# Designing a minibinder against a fungal gamma-glutamylcyclotransferase

The target is a putative gamma-glutamylcyclotransferase from Aspergillaceae, possibly one domain of the full protein.

Target sequence: MADGNQPSLMVRKFIAASKNPPKLTEKRRAFRKQFYFFYGTLMDPATLARVLQRDRAPDVRPATTVGPRLKLWGEYPARPKGSGNEVIRGVACMIESQEEADRLAAYETEMYAVKGCPIYFDDGEDSGGLTFYWVGDESLLREGTFDLKDWLLRG

The starting binder has 93 residues: GRRRWVPVSIEIPLEALKGLENPEEFIKELNDELDVDVYMEGDKIKILLVAEVEDEEEAYELLEAFEEAVRSNEDFDAETLKNMLAFMAYLLQ

Predicted structure:
């Protein structure tokens, strides 16, 4: 293969970045519809509907993601920073506006932020979206498990 | 919709990362600084990320290019991996 045996443009870009990483500029954030994965109180459709300000129960779909073992902040589950290969059971729901995203962020407070995550729906569809993770003081987290039904009974 | 979310997995053997003294600290650094999920699985580092693409083939072509760049890098080490992952994460957002 004469002269046509060069690595692709993208391969050359990865090699260049490996040695001299480009200066990455902050991207402008524009809202787009995307799934959010929930593993705590927002797995309850009534709670989620109230937070999103929807007139009826949202279409929540059972799903899993992968990550570190969940911990507790008080009675609430928290995905700690870092990684893991634990299968995390939850639900996913399409979030359809910036206003809904803002309401979710307010409900979770500044102690949580969003990050990307894979979303494996129980029907076999592979997808992705955002999930909330703990950005507060790690020393506030304890070992334990969250029980949605128990939480709903106390409320 | 027009754009799809495609989960992508990359596996790097620890022995491929020359000069790496503290894998746990390196993995924490990657997780703290990049929008990826990185963890140890046996003697390998497994990296999970989610591509937002219009066509699933785009994600797989990026993964293939990443893997070929790994094979082509004579002195592949932790800093090299971190730089390539930062660029890949940037491209996928």
């Amino acid at each position: 293969m004469a002269d046509g045996n060069q690595p692709s443009l993208m391969v050359r870009k990865f090699i260049a970045a490996s040695k001299n990483p480009p200066k990455l500029t902050e991207k402008r954030r524009a809202f787009r519809k995307q799934f959010y994965f929930f593993y705590g109180t927002l797995m309850d459709p009534a709670t989620l509907a109230r937070v999103l300000q929807r007139d009826r129960a949202p279409d929540v779909r059972p799903a899993t993601t992968v990550g570190p073992r969940l911990k507790l902040w008080g009675e609430y589950p928290a995905r700690p920073k870092g990684s893991g290969n634990e299968v995390i059971r939850g639900v996913a729901c399409m979030i359809e506006s910036q206003e809904e995203a803002d309401r979710l962020a307010a409900y979770e407070t500044e102690m949580y932020a969003v990050k990307g995550c894979p979303i494996y729906f129980d029907d076999g569809e592979d997808s992705g979206g955002l999930t909330f993770y703990w950005v507060g003081d790690e020393s506030l987290l304890r070992e334990g498990t969250f029980d949605l039904k128990d939480w709903l009974l106390r409320g | 919709g027009r754009r799809r979310w495609v989960p992508v997995s990359i596996e790097i053997p620890l022995e491929a990362l020359k000069g790496l003294e503290n894998p746990e600290e390196f993995i924490k650094e990657l997780n703290d600084e990049l929008d990826v999920d990185v963890y140890m699985e046996g003697d390998k580092i497994k990296i999970l990320l989610v591509a937002e693409v219009e066509d699933e083939e785009e994600a797989y072509e990026l993964l293939e290019a990443f893997e070929e760049a790994v094979r082509s890098n004579e002195d592949f080490d932790a800093e090299t991996l971190k730089n390539m992952l930062a660029f890949m994460a940037y491209l996928l957002q």

The site spans a target helix running through Met10, Phe14 and Ser18, strands bearing Lys115 to Pro118 and Ser127 to Gly129, and loops around Arg29 and Gly82. Every structure and outcome here is computed, and none is measured. Each step makes replacements in the parent sequence, the best binder up to that point.

## Step 1

Q: Imagine a binder that differs from the parent sequence only by P7E, D32W and N73A. How would its affinity compare?

A: Predicted affinity is lower, so the parent stays. In the parent, Pro7 rests against target Asp126, Asp32 grazes target Lys81, and Asn73 hydrogen-bonds to target Ser18. The variant cannot be placed reliably. Glutamate might repel Asp126 and alanine cannot make the side-chain hydrogen bond, but neither effect is isolated.

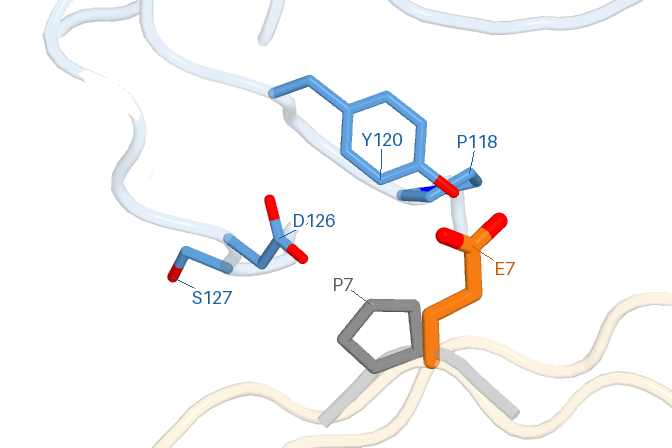
P7E near target Pro118, Asp126 and Ser127, with the variant laid onto the parent's pose, the old side chain gray, the new one orange and target residues blue. In every panel, a dashed line is a polar contact in that particular model; the text follows the consensus of the predictions, so the two can differ.

## Step 2

Q: Is complex formation favored or disfavored by W5M?

A: Strongly favored, in the prediction, and W5M is carried forward. On the binder's first strand, tryptophan lies across target Gln34 and Ser127 to Gly129. Methionine keeps the glycine contacts and adds a backbone-to-backbone hydrogen bond with Gly128, while binder Pro7 reaches target Pro118. The slimmer, flexible side chain probably lets the strands draw close enough to pair.

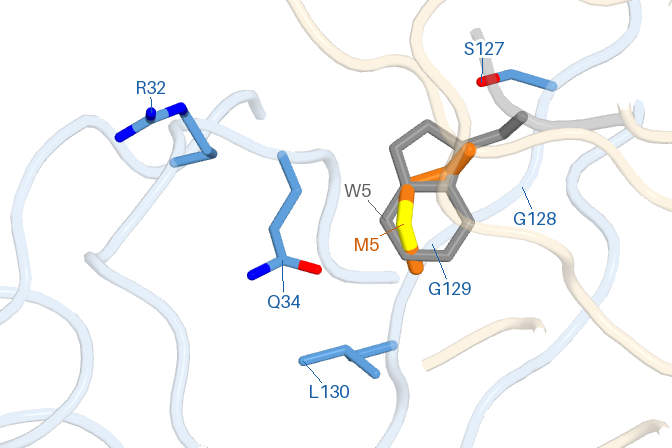
W5M beside target Gln34, Ser127, Gly128 and Gly129.

## Step 3

Q: Would V6S, D32Q and N73H together be a setback?

A: Yes, modelled binding worsens greatly, and they are dropped. Locally, little changes: binder residue 6 still skims target Gly128, residue 32 makes no lasting contact, and His73 keeps the hydrogen bond to target Ser18. Elsewhere, binder Met5 loses target Gly129. Serine may support the strand less well than valine, but the contacts identify no culprit.

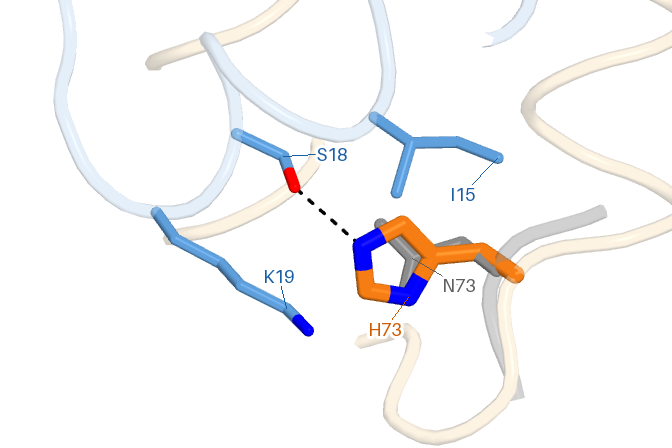
N73H beside target Ile15, Ser18 and Lys19.

## Step 4

Q: How should a variant with V36A, L62V and M84V rank against the parent sequence?

A: About level in predicted binding, so the parent stays. Binder loop residue 36 only brushes target Lys115 either way. On the helices, residue 62 trades target Met10 for Phe14, and Val84 meets Phe14 and Ser18 as methionine does. Binder Asn73 and Asn83 lose their hydrogen bonds to Ser18, suggesting these are dispensable or offset here.

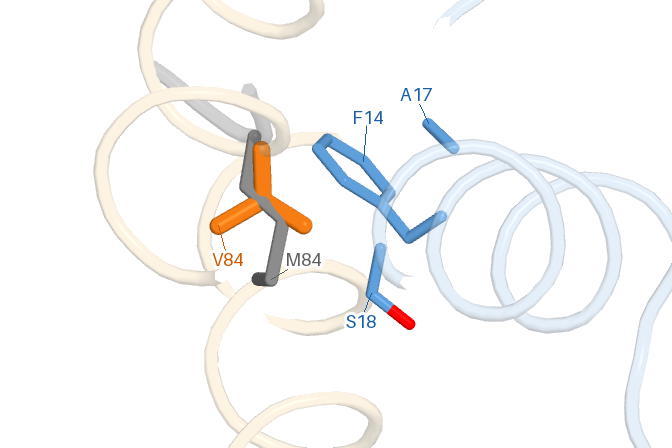
M84V facing target Phe14, Ala17 and Ser18.

## Step 5

Q: Suppose the only replacement is V50M. What happens to affinity?

A: Predicted affinity falls sharply, and valine stays. From the binder's third strand, Val50 sits against target Gly116, Cys117 and Gly128. Methionine exchanges Gly128 for Pro118, while binder Pro7 loses target Pro118 and Ser127, and binder Leu48 loses target Val66. The longer side chain seems to wedge apart closely fitted strands, despite new backbone hydrogen bonds to target Ser83.

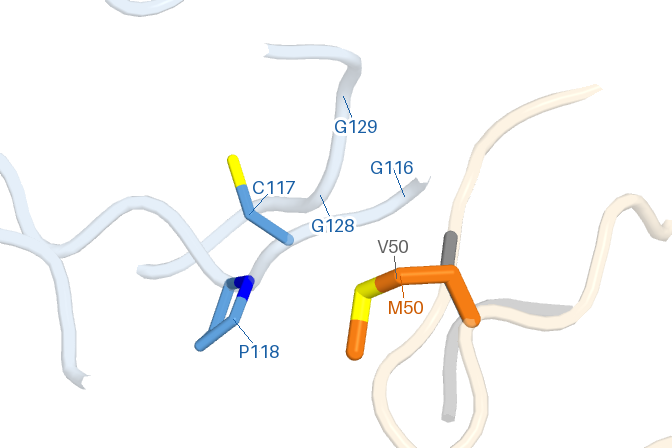
V50M among target Gly116, Cys117, Pro118 and Gly128.

## Step 6

Q: Does N31Y favor or disfavor the complex?

A: The model disfavors it, and it is set aside. Asn31, on the binder's first helix, touches target Gly82 and Ser83. Tyrosine reaches Lys81 and Lys115 and hydrogen-bonds to the Gly82 backbone, but binder Asp35 loses its hydrogen bond to target Gly116. The ring may make its contacts by displacing more useful ones.

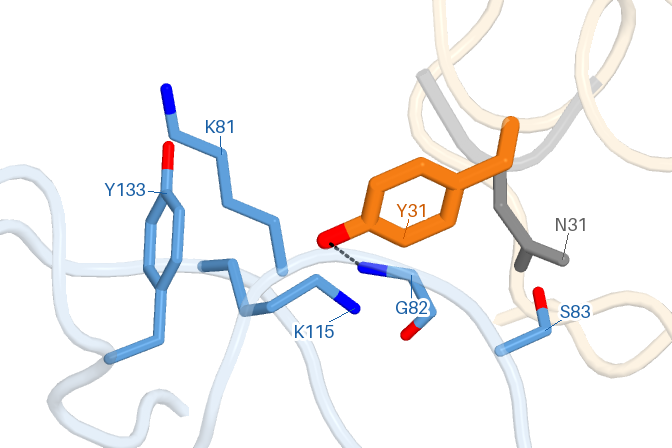
N31Y near target Lys81, Gly82, Ser83 and Lys115.

## Step 7

Q: Would F87R set the binder back?

A: Yes, computed binding worsens, and the parent stays. Phe87, on the binder's third helix, nestles among target Lys13, Phe14, Ala17 and Pro22. Arginine hydrogen-bonds to the target's Asn20 backbone but leaves Lys13 and Phe14, and binder Leu91 loses target Met10. A flexible, charged side chain appears a poor substitute for a ring on this largely nonpolar patch.

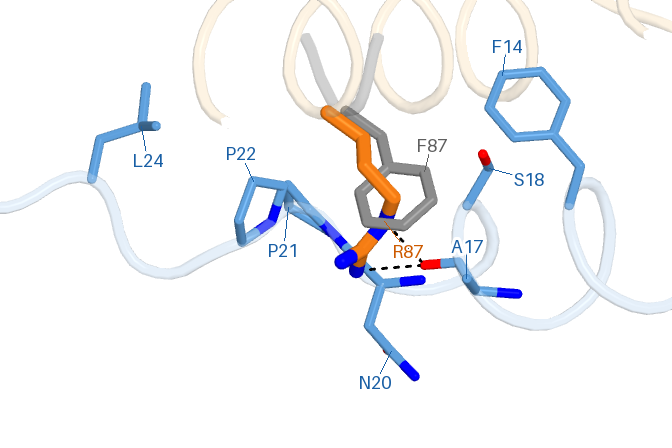
F87R near target Phe14, Ala17, Asn20 and Pro22.

## Step 8

Q: Where does a variant with V6I, S72I and F87Y rank?

A: Above the parent in predicted binding, and all three are carried forward. Binder residue 6 remains at the fringe of target Gly128. On the second helix, Ser72 scarcely reaches target Ile15, whereas isoleucine leans on both Ile15 and the target's Pro7. Tyr87 keeps phenylalanine's contacts and adds target Met10. Broader nonpolar coverage may help, though no single replacement can be credited.

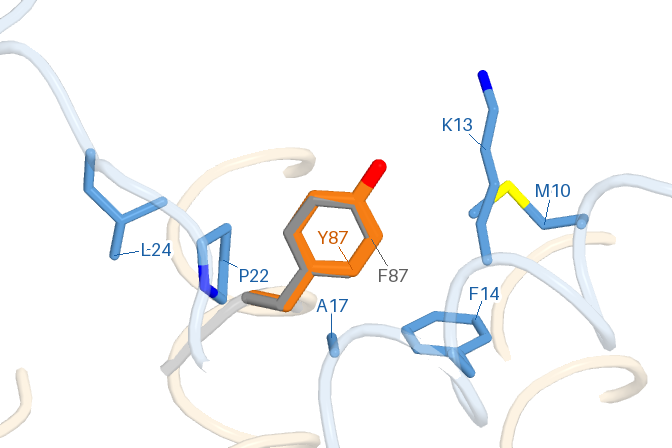
F87Y among target Met10, Lys13, Phe14, Ala17 and Pro22.

## Step 9

Q: Picture the parent sequence with I6Q, I27L and A65V. How does affinity compare?

A: It is predicted to be lower, so none is kept. Binder residues 6 and 27 still only graze target Gly128 and Ser83, respectively, and Val65 meets target Met10, Val11 and Phe14 as alanine does. Farther away, binder Glu52 loses its salt bridge to target Arg29, and binder Met5 loses target Gly129. The cost may be indirect, and its source is unresolved.

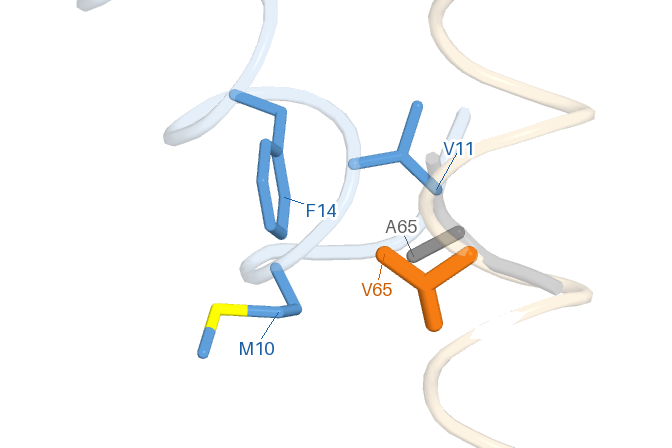
A65V facing target Met10, Val11 and Phe14.

## Step 10

Q: Is the complex favored or disfavored by A65L?

A: Neither, as modelled, and alanine stays. On the binder's second helix, leucine retains target Met10 and Val11 but gives up Phe14, which binder Ala69 picks up. The helix apparently accommodates the extra bulk by redistributing its contacts.

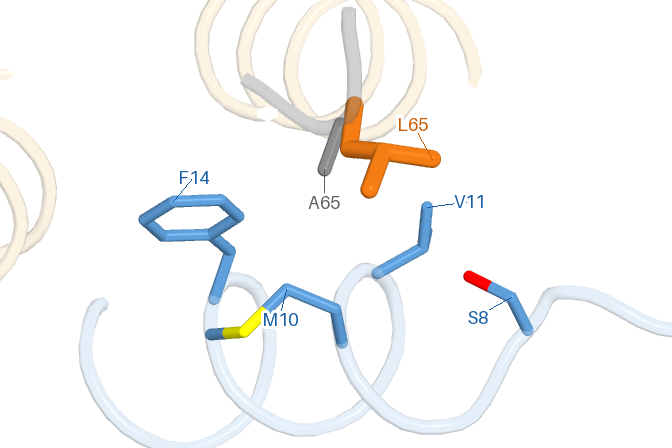
A65L near target Met10, Val11 and Phe14.

## Step 11

Q: Would R3E, I6R and Y90L be a move backward?

A: Yes, predicted binding is far worse, and the parent stays. Binder Arg3 lies near the like charges of target Arg29 and Arg32, so glutamate might seem a natural fit, yet it settles against target Phe35 and Ser127 instead. Arg6 still just skims target Gly128. Leu90 keeps target Leu24 and gains Pro22, but loses tyrosine's contact and backbone hydrogen bond with Lys27. Binder Met5 also loses target Gln34 and Gly129. With both ends of the binder disturbed, the cause cannot be narrowed down.

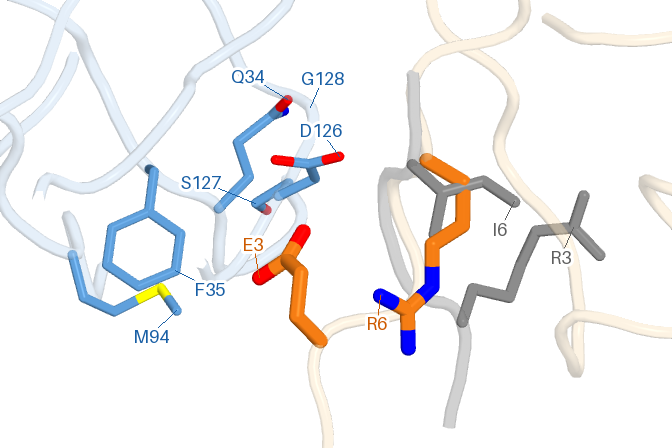
R3E and I6R near target Gln34, Phe35, Ser127 and Gly128, with the old binder laid onto the new pose.

## Step 12

Q: How should N31Q be ranked against the parent sequence?

A: Far below it in computed binding, so asparagine stays. Binder Asn31 touches target Gly82, and glutamine extends to Ser83 and hydrogen-bonds to its backbone. As with tyrosine, the bond from binder Asp35 to target Gly116 disappears. Both results suggest that a longer side chain here unsettles the neighboring binder loop.

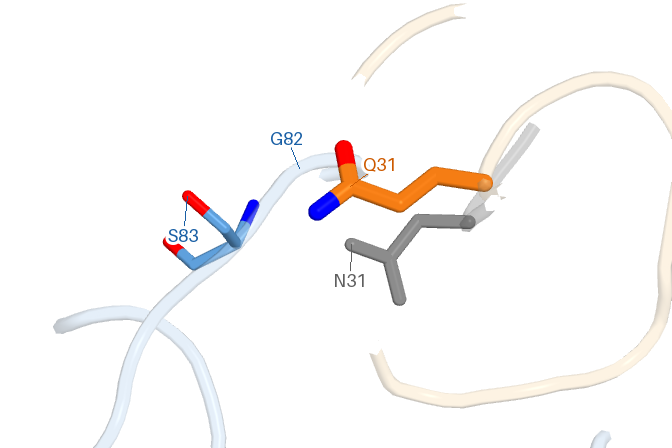
N31Q beside target Gly82 and Ser83.

## Step 13

Q: If E68D is the only difference, how does affinity change?

A: Predicted affinity is roughly unchanged, and the parent stays. Both acids touch target Val11 from the binder's second helix. The charge is conserved, and the extra length of glutamate seems unnecessary for this contact.

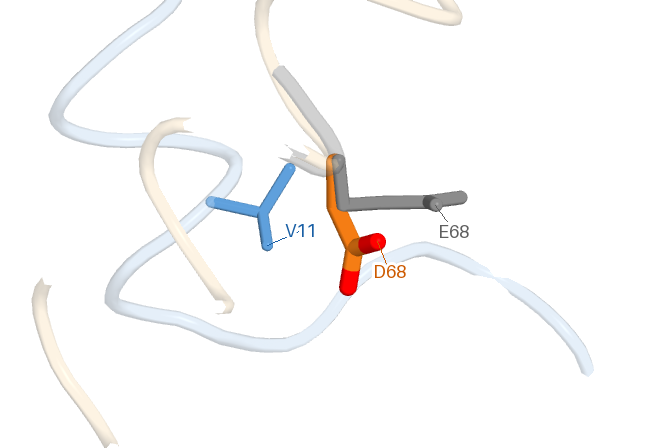
E68D beside target Val11.

## Step 14

Q: Does I72A favor or disfavor complex formation?

A: Neither, in the prediction, and isoleucine stays. Alanine loses the target's Pro7 and hardly reaches its Ile15, while binder Ala69 gains target Phe14. The isoleucine contacts therefore look optional, hinting that the gain in step 8 owes more to V6I, F87Y or both.

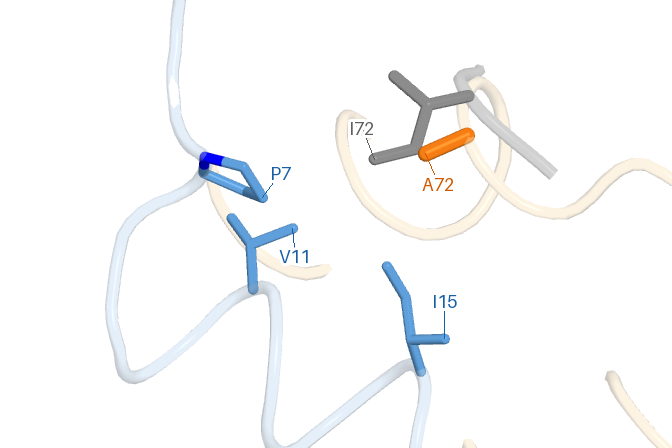
I72A near target Pro7, Val11 and Ile15.

## Step 15

Q: Would E52Q be a setback?

A: Yes, modelled binding worsens, and glutamate stays. On the binder's third strand, Glu52 forms salt bridges with target Arg29 and Arg32. Glutamine, similar in size but neutral, only brushes Arg29. The negative charge probably matters beside these arginines.

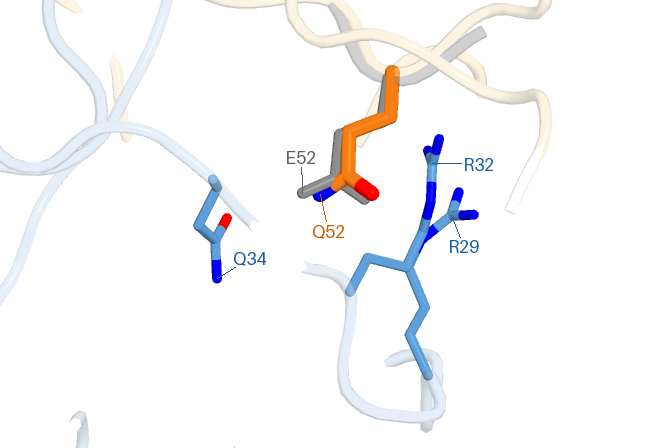
E52Q near target Arg29, Arg32 and Gln34.

## Step 16

Q: Where does I27V rank?

A: Below the parent in predicted binding, so it is dropped. Either side chain, on the binder's first helix, makes only glancing contact with target Ser83, so direct contacts explain little. Binder Asp35 again loses its hydrogen bond to target Gly116, suggesting that isoleucine helps position this part of the binder.

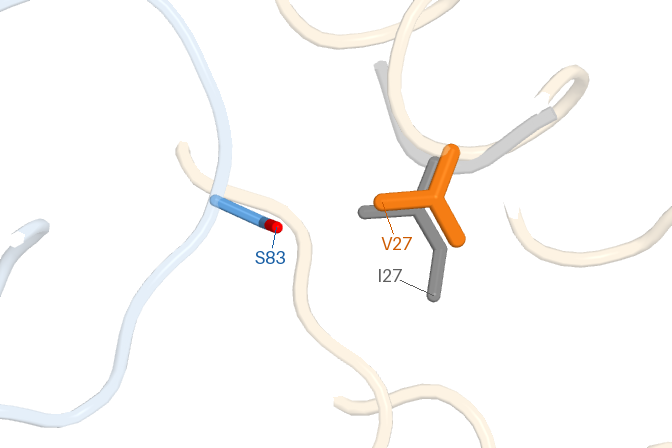
I27V beside target Ser83.

## Step 17

Q: Imagine the parent sequence with only M88L. How would its affinity compare?

A: Predicted affinity is higher, and M88L is carried forward. Both side chains lie against target Phe14 from the binder's third helix, and binder Leu62 loses its own Phe14 contact, so the contacts do not explain the gain. Leucine, less flexible than methionine, may offer the ring a steadier surface.

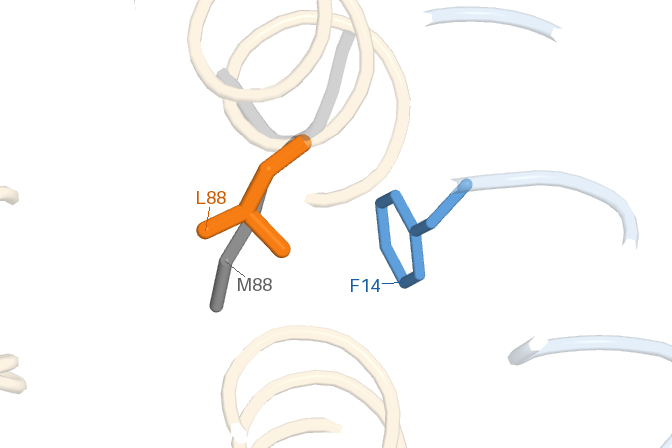
M88L against target Phe14.

## Step 18

Q: Is complex formation favored or disfavored by D37N?

A: Neither, as computed, and aspartate stays. On the binder's second strand, Asp37 forms salt bridges with target Arg79 and Lys115. Asparagine loses them and only grazes target Val66, Gly67, Arg79 and Gly84, while binder Val36 gains a backbone hydrogen bond to Lys115. That bond may compensate, or the salt bridges may contribute little overall.

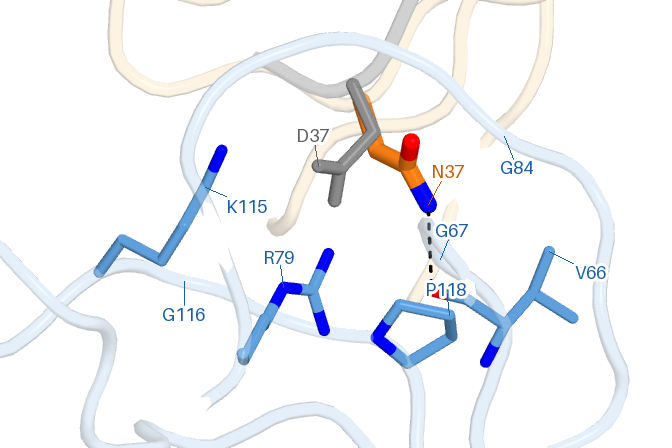
D37N near target Val66, Arg79, Gly84 and Lys115.

## What this target wants from a binder

The best design comes from step 17 and carries W5M, V6I, S72I, F87Y and M88L. It is predicted to bind far better than the starting design, with a confidently modelled interface.

Final sequence: GRRRMIPVSIEIPLEALKGLENPEEFIKELNDELDVDVYMEGDKIKILLVAEVEDEEEAYELLEAFEEAVRINEDFDAETLKNMLAYLAYLLQ

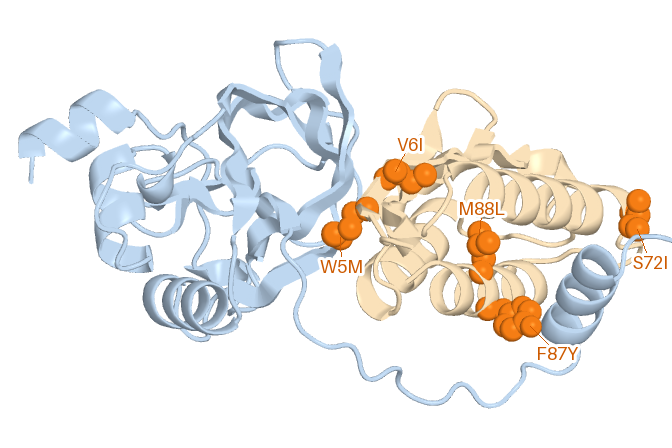
The whole final complex, with the target pale blue, the binder pale orange and side chains that differ from the start as orange spheres.

Along the target's strands, the predictions favor a close fit: methionine over tryptophan at binder position 5, where the backbone pairs with target Gly128, and compact valine over methionine at 50. Near the target's Gly82 loop, they favor short Asn31 and retaining Ile27, both associated with an intact hydrogen bond from binder Asp35 to target Gly116.

Around target Phe14, they favor nonpolar cover, with an aromatic ring at binder position 87 and leucine at 88. Positions 65, 68 and 72 tolerate some change in size.

Charge preferences depend on location. The predictions favor an acid at binder position 52, although its salt bridges are not steady contacts in the final model, while neutral asparagine does about as well as aspartate at 37. They weigh against arginine at 87 and longer side chains at 31 or 50, each of which makes new contacts while established ones are lost.